Side-chain swaps in a minibinder against bacterial ribosomal protein uS8

The target was the bacterial small ribosomal subunit protein uS8.

Target sequence: MMVNDPVADMFARIKNAINRRKEVIKIPGSKLKKSILELLKKEGYIADYSIEPINDYSYNFVVKLKYHKGKSVINDMIRISKPGRRIYKPHNDIPRILSGMGLTIVSTSKGIISHKEALKNKVGGEVIGFVY

Starting binder sequence: DFEEKEEKKYAKPMEEFKKEVEEAESVDEIKDKTKDFLKTIAESESPNVVEEGLELVKGADKKIEELKAKQQ

Predicted starting complex, target first:
Amino acid sequence: MMVNDPVADMFARIKNAINRRKEVIKIPGSKLKKSILELLKKEGYIADYSIEPINDYSYNFVVKLKYHKGKSVINDMIRISKPGRRIYKPHNDIPRILSGMGLTIVSTSKGIISHKEALKNKVGGEVIGFVY
Amino acid sequence: DFEEKEEKKYAKPMEEFKKEVEEAESVDEIKDKTKDFLKTIAESESPNVVEEGLELVKGADKKIEELKAKQQ
Repeated sequence: MMVNDPVADMFARIKNAINRRKEVIKIPGSKLKKSILELLKKEGYIADYSIEPINDYSYNFVVKLKYHKGKSVINDMIRISKPGRRIYKPHNDIPRILSGMGLTIVSTSKGIISHKEALKNKVGGEVIGFVY
Repeated sequence: DFEEKEEKKYAKPMEEFKKEVEEAESVDEIKDKTKDFLKTIAESESPNVVEEGLELVKGADKKIEELKAKQQ
């Protein structure tokens, strides 16, 4: 399945699954999505993910969603930079949400990292989106 | 003009968000308004609209810090 914005597609799949209270979902695999899922796991927004081969050329991520007392840890995911409308910020101007209590996902020369790590490492990049 | 049309479409939401943040009396109120505002501007096809909106979000963050300081 080819989509115009695979990251936005992943965000939508996760948000839809949360609305339906699913514990596990499948997301078409890619290197960019893997990097984002690693950051989400590191930041505590998902419980885990694993790779499920489909065939020799493609795979899914099997993503285990995270709930606390019946409520999803993820409340929302907002796509900011998208194809045809990219948003770049230097390290000292990366926007944060909820006074820093949420996650700003930044694509940098050092990989897909949080706004906090981007500031610490003094690298700017593309503001992928917010999670909270 | 696409940019002018898009900027006009979002001018009211931006004015309203600025006012809501300035008048807010609690951190939670600002956080809720910021979430709704971000969803609105993220729909724009204009980088200028998104950039301006993100500057307003930065202003909201400053207001949150001011409110936290007054409550100490």

All structures and outcomes here came from computational prediction, and none was measured in an assay.

The first mutant carried L38M in the binder's second helix, where Leu38 lay against the target's Ile78, Ile97 and Phe130. The swap was predicted to boost binding greatly. Met38 kept those partners and also reached Tyr132. Elsewhere, binder Thr34 met target Leu98, binder Lys39 met Ile78, and binder Glu55 formed a salt bridge with Lys89. The longer, more flexible methionine probably fitted this hydrophobic patch more fully. This mutant became the reference.

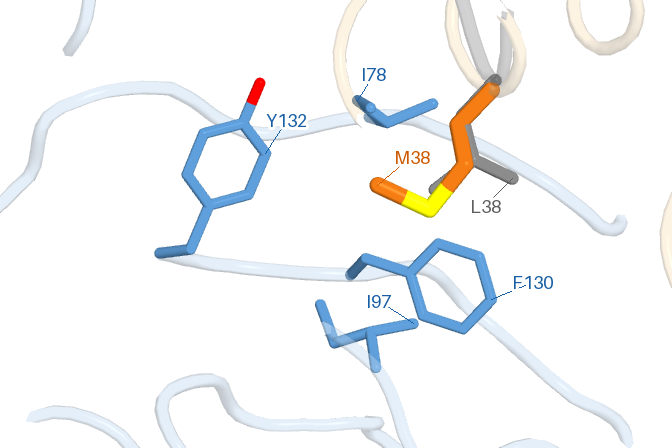
L38M is shown with target Ile78, Ile97, Phe130 and Tyr132, with the old side chain in gray, the new one in orange and target residues in blue. Throughout, dashed lines are the polar contacts of just the one model drawn; the description keeps to bonds found in a majority of the models.

D61N altered a third-helix aspartate that formed a salt bridge with the target's Arg96 and a hydrogen bond to the backbone of Ser99. Binding was predicted to diminish. Asn61 hydrogen-bonded to the backbone of both residues, but the salt bridge was gone, and binder Thr34 and Met38 lost some of their packing. A neutral amide apparently could not replace the negative charge beside Arg96.

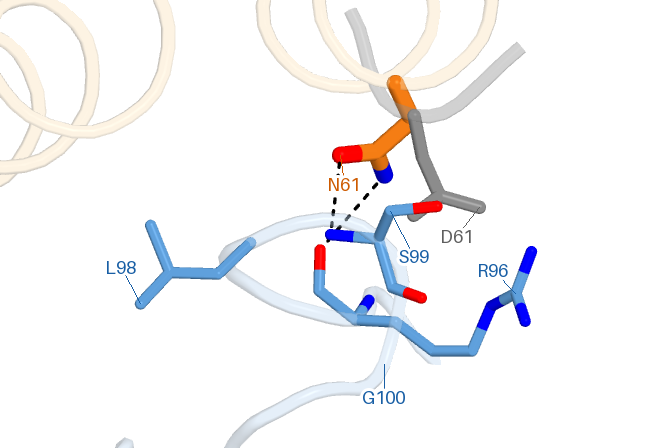
D61N is shown with target Arg96, Leu98, Ser99 and Gly100.

S26T changed a binder loop serine that had no consistent contact with the target. Predicted binding was essentially unchanged. Thr26 also stayed clear of the target, so its extra methyl group presumably had little to affect.

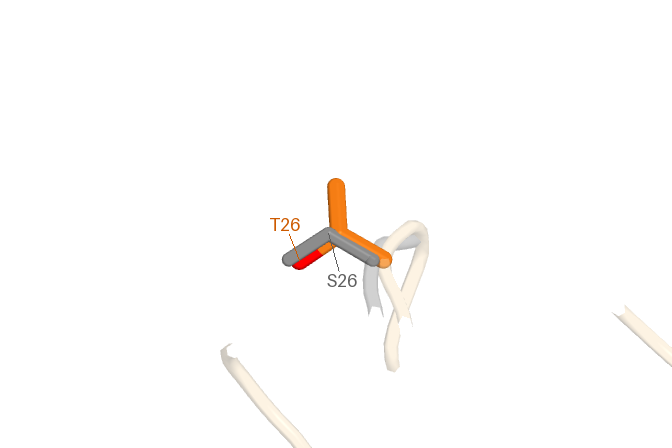
S26T is shown alone, as no target residue lies near enough to be drawn.

M38I replaced the binder methionine that touched the target's Ile78, Ile97, Phe130 and Tyr132. This mutant was predicted to diminish binding relative to the reference. Ile38 retained the rest of the patch but, like the original leucine, missed Tyr132. The contacts of binder Thr34 with Leu98 and binder Lys58 with Pro95 also disappeared. Hydrophobicity alone thus seemed insufficient, and the reach of an unbranched chain probably mattered.

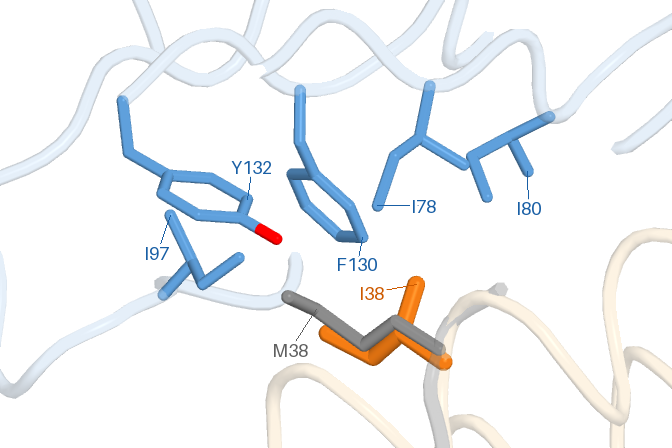
M38I is shown with target Ile78, Ile80, Ile97, Phe130 and Tyr132.

In the binder's third helix, E65Y replaced a glutamate that made a salt bridge with target Arg96 and a hydrogen bond with Ser99. The swap was predicted to diminish binding sharply. Tyr65 found no lasting partner, and a separate salt bridge between binder Glu45 and target Lys82 was lost. As at position 61, removing an acid next to Arg96 was the likely cost, and the aromatic ring offered nothing in return.

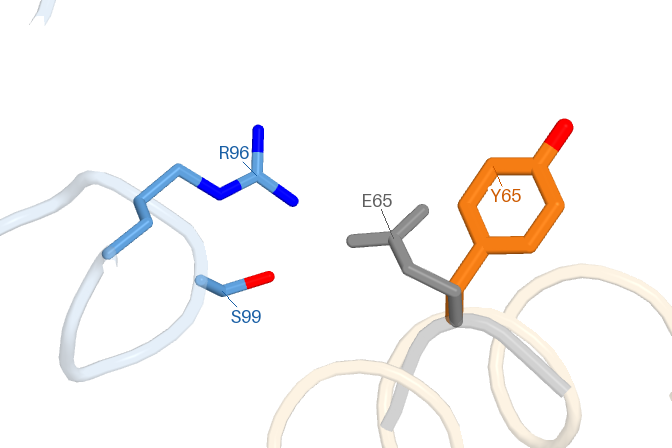
E65Y is shown with target Arg96 and Ser99.

P47Y changed the proline near the start of the binder's third helix, which rested against target Arg85. The prediction showed no appreciable change in binding. Tyr47 leaned on Ile87 instead, while binder Glu51 lost its contact with that residue and binder Ala42 lost its backbone hydrogen bond to Arg85. The new packing may have offset these losses.

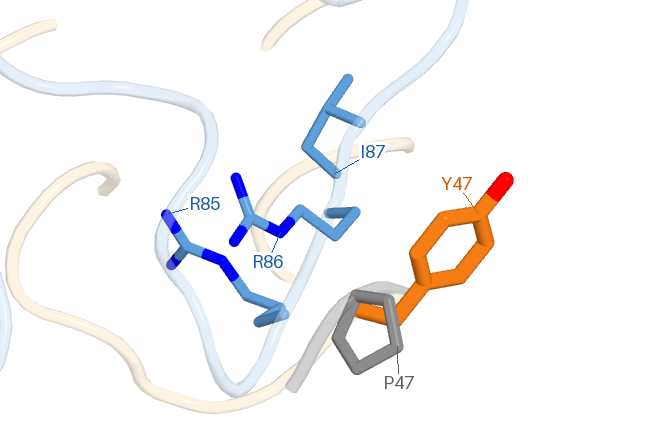
P47Y is shown with target Arg85, Arg86 and Ile87.

E45F replaced a binder loop glutamate that formed a salt bridge with target Lys82. Binding was predicted to stay about level. Phe45 only grazed Arg85, which suggested that the lost salt bridge had contributed little, as is common for charge pairs exposed to water.

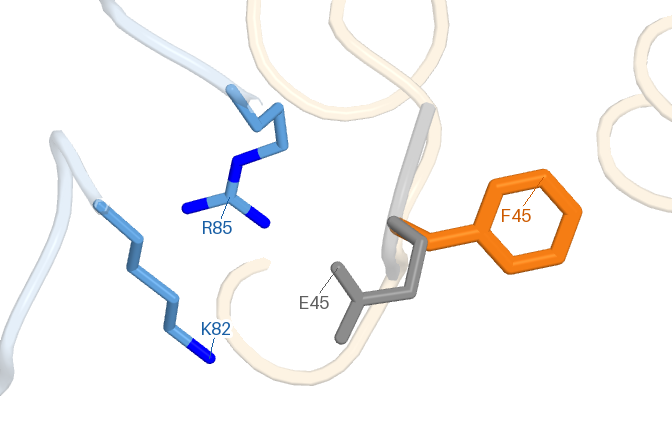
E45F is shown with target Lys82 and Arg85.

V57M lengthened a third-helix valine that made only marginal contact with target Ile97. The mutant was predicted to diminish binding. Met57 settled against Ile97 and Phe130, but binder Met38 lost Ile78 and Tyr132, and binder Thr34 lost Leu98. The new methionine probably competed with Met38 for the same patch, so that packing gained in one place was paid for in another.

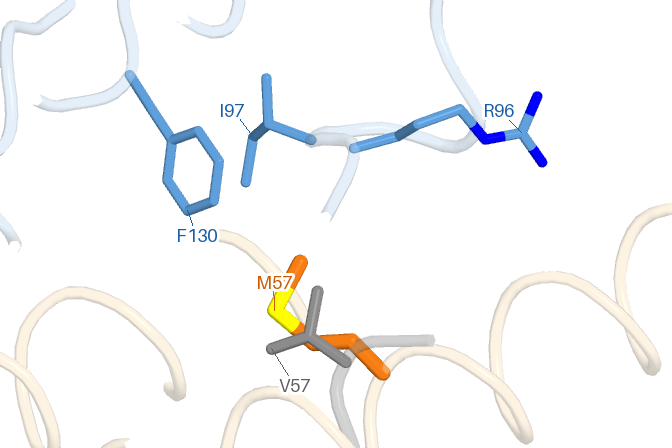
V57M is shown with target Arg96, Ile97 and Phe130.

K39R altered a lysine in the binder's second helix that formed a salt bridge with target Asp76 and lay along Ile78. It was predicted to leave binding much as it was. Arg39 preserved the salt bridge and exchanged the Ile78 contact for a hydrogen bond to Tyr132. Keeping the positive charge was probably what counted.

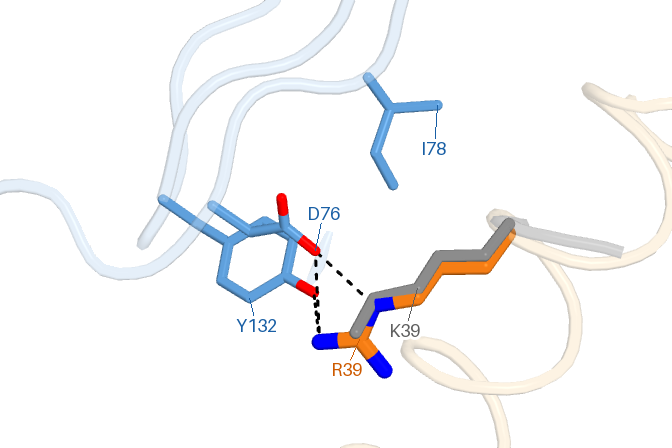
K39R is shown with target Asp76, Ile78 and Tyr132.

Y10F removed the hydroxyl from a tyrosine in the binder's first helix that did not regularly touch the target. Predicted binding held steady. Phe10 likewise remained outside the interface, which probably explained the lack of effect.

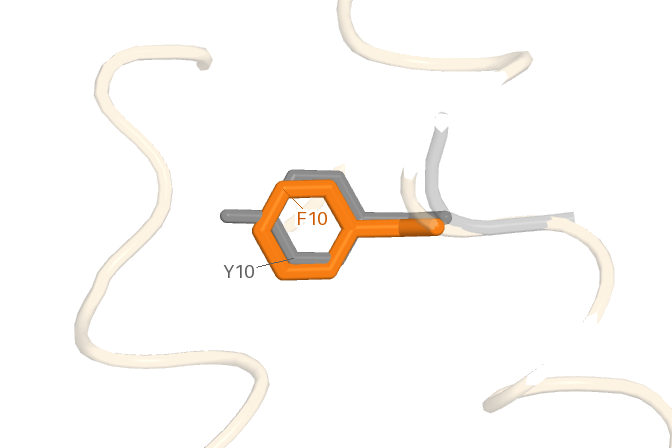
Y10F is shown alone, with no target residue within drawing range.

K58Q replaced a third-helix lysine that formed a salt bridge with target Asp93 and touched Pro95. This swap was predicted to boost binding. Gln58 hydrogen-bonded to the backbone of Asn92 and lay against Asp93. Nearby, binder Leu54 gained contact with target Lys89, binder Glu51 and Glu55 lost their salt bridges to it, and Glu55 no longer sat near the similarly charged Asp93. The backbone hydrogen bond and the eased repulsion may have outweighed the lost charge pairs, although their shares could not be separated. The mutant, carrying both L38M and K58Q, became the reference.

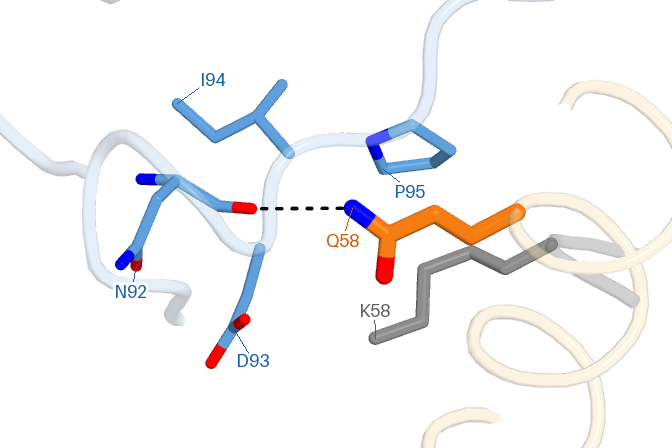
K58Q is shown with target Asn92, Asp93, Ile94 and Pro95.

K39L was made on this reference, in which binder Lys39 touched target Asp76 and Ile78 and formed a salt bridge with the aspartate. A large drop in binding was predicted. Leu39 kept only the Ile78 contact. Binder Thr34 lost Leu98, and binder Gln58 touched Pro95 but gave up its hydrogen bond to Asn92. Since arginine had been tolerated, the missing positive charge was the likeliest cause.

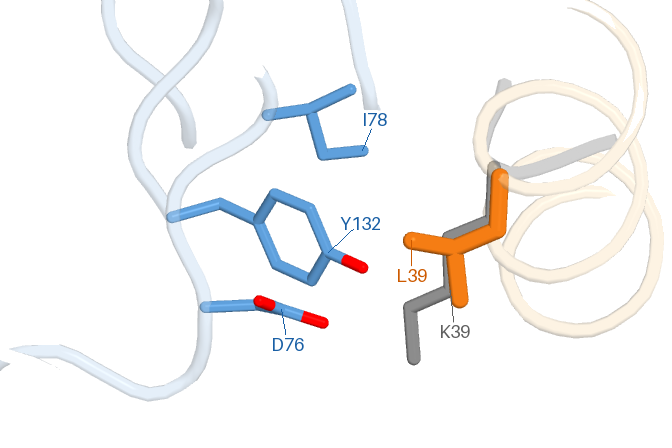
K39L is shown with target Asp76, Ile78 and Tyr132.

K39D put an acid in place of the same binder lysine, the partner of target Asp76 and Ile78. It was predicted to diminish binding severely. Asp39 brought a negative charge next to Asp76, while binder Lys35 lost Leu98 and binder Met38 lost Ile97 and Tyr132. New contacts from binder Glu51 to Lys89 and from Gln58 to Pro95 and Arg96 did not compensate. Repulsion in place of attraction probably unsettled the second helix on the target.

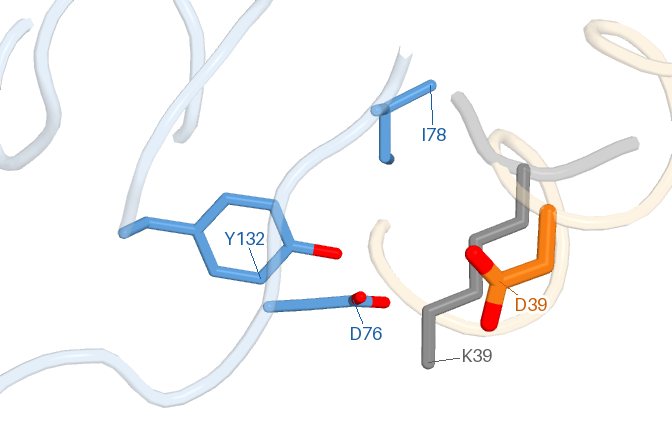
K39D is shown with target Asp76, Ile78 and Tyr132.

K39R was then tried with Gln58 present, again replacing the binder lysine that engaged target Asp76 and Ile78. The predicted effect on binding was negligible. Arg39 kept both the salt bridge and the Ile78 contact and added a hydrogen bond to Tyr132, with no evident benefit. Taken together, the swaps at this position pointed to a need for a long, positively charged side chain.

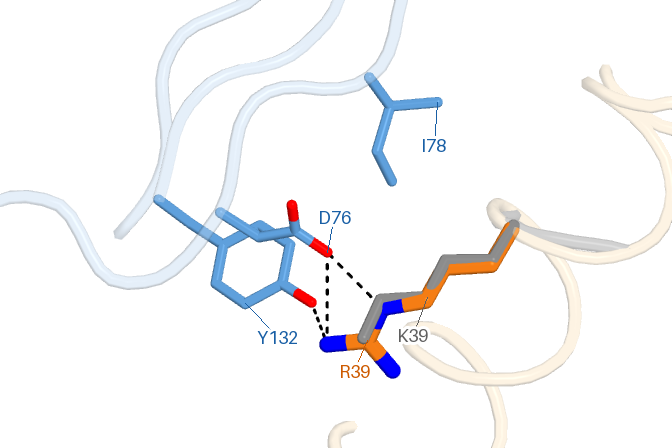
K39R, in the binder carrying Gln58, is shown with target Asp76, Ile78 and Tyr132.

I64T changed a third-helix isoleucine that rested against target Ser99. Binding was predicted to remain about the same. Thr64 hydrogen-bonded to Ser99, while binder Lys68 lost its own hydrogen bond to that serine and binder Gln58 picked up Pro95. One hydrogen-bond partner seemed simply to have replaced another.

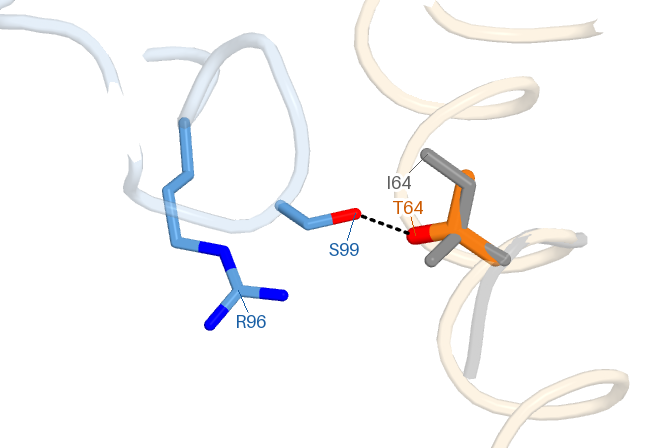
I64T is shown with target Arg96 and Ser99.

V50L enlarged a third-helix valine that sat against the target's Arg85 and Ile87. The swap was predicted to diminish binding substantially. Leu50 kept both partners and reached Ile80, and binder Glu51 and Glu65 gained polar contacts with Lys89 and Ser99, respectively. However, packing was lost between binder Thr34 and Leu98, binder Lys39 and Ile78, and binder Leu54 and Lys89. The site was probably already filled by valine, so the extra bulk may have shifted the binder out of position.

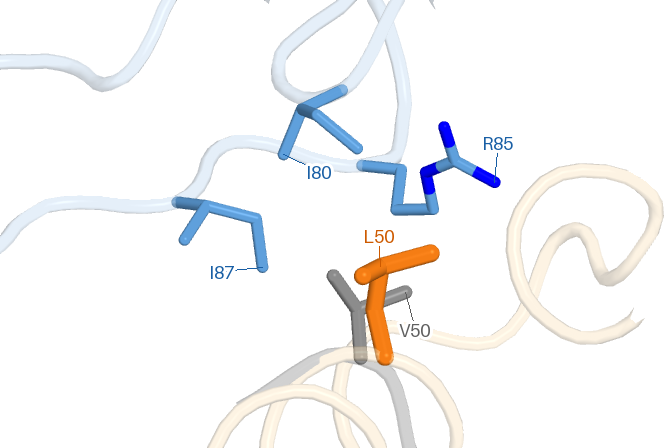
V50L is shown with target Ile80, Arg85 and Ile87.

P47S returned to the binder proline beside target Arg85. Little or no change in binding was predicted. Ser47 only brushed Arg85 and Ile87, and binder Ile64 lost contact with Ser99. With proline, tyrosine and serine faring alike, this side chain appeared to contribute little.

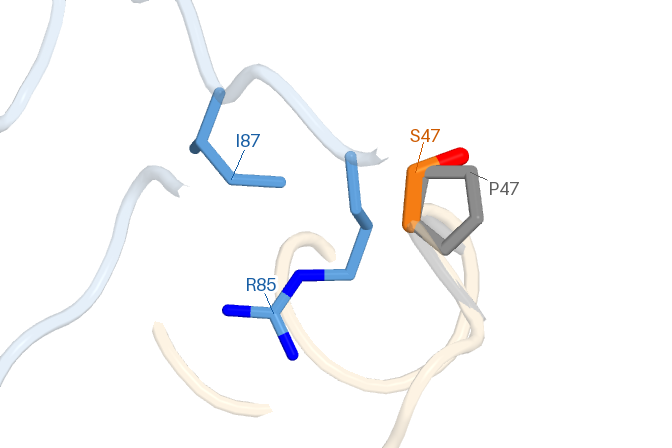
P47S is shown with target Arg85 and Ile87.

A42S altered a second-helix alanine whose backbone hydrogen-bonded to target Arg85. This mutant was predicted to bind about as well as the reference. Ser42 kept that bond and added a backbone hydrogen bond with Lys82. Because the binder made these contacts through its main chain, either small residue could presumably serve.

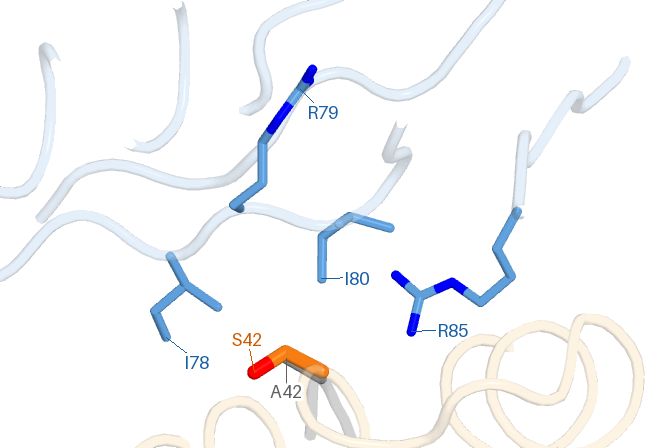
A42S is shown with target Ile78, Arg79, Ile80 and Arg85.

The best design overall carried L38M and K58Q. It was predicted to bind far better than the starting design, and its interface was modelled with confidence.

Final binder sequence: DFEEKEEKKYAKPMEEFKKEVEEAESVDEIKDKTKDFMKTIAESESPNVVEEGLELVQGADKKIEELKAKQQ

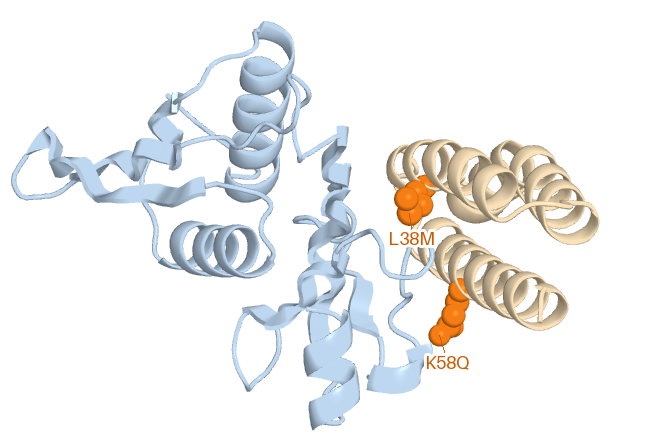
The whole final complex is shown with the target in pale blue, the binder in pale orange and the side chains that differ from the start as orange spheres.

Overall, the predictions favored a binder whose second and third helices combined closely fitted packing with specific charges. At binder position 38, methionine suited the target's Ile78, Ile97, Phe130 and Tyr132 better than either branched residue. Position 39 called for lysine or arginine opposite target Asp76, and positions 61 and 65 for acids beside target Arg96. At position 58, glutamine reaching the backbone of target Asn92 was preferred to lysine. Binder Lys31, Thr34 and Lys35 against Leu98, and binder Leu54 against Lys89 and Phe130, also formed part of the interface but were not varied. Binder positions 10, 26, 42, 45, 47 and 64 tolerated the swaps tried. The changes to avoid, according to the predictions, were shortening Met38, removing the charges facing Asp76 or Arg96, placing an acid at position 39, and enlarging Val50 or Val57, where new local contacts came at the expense of packing elsewhere.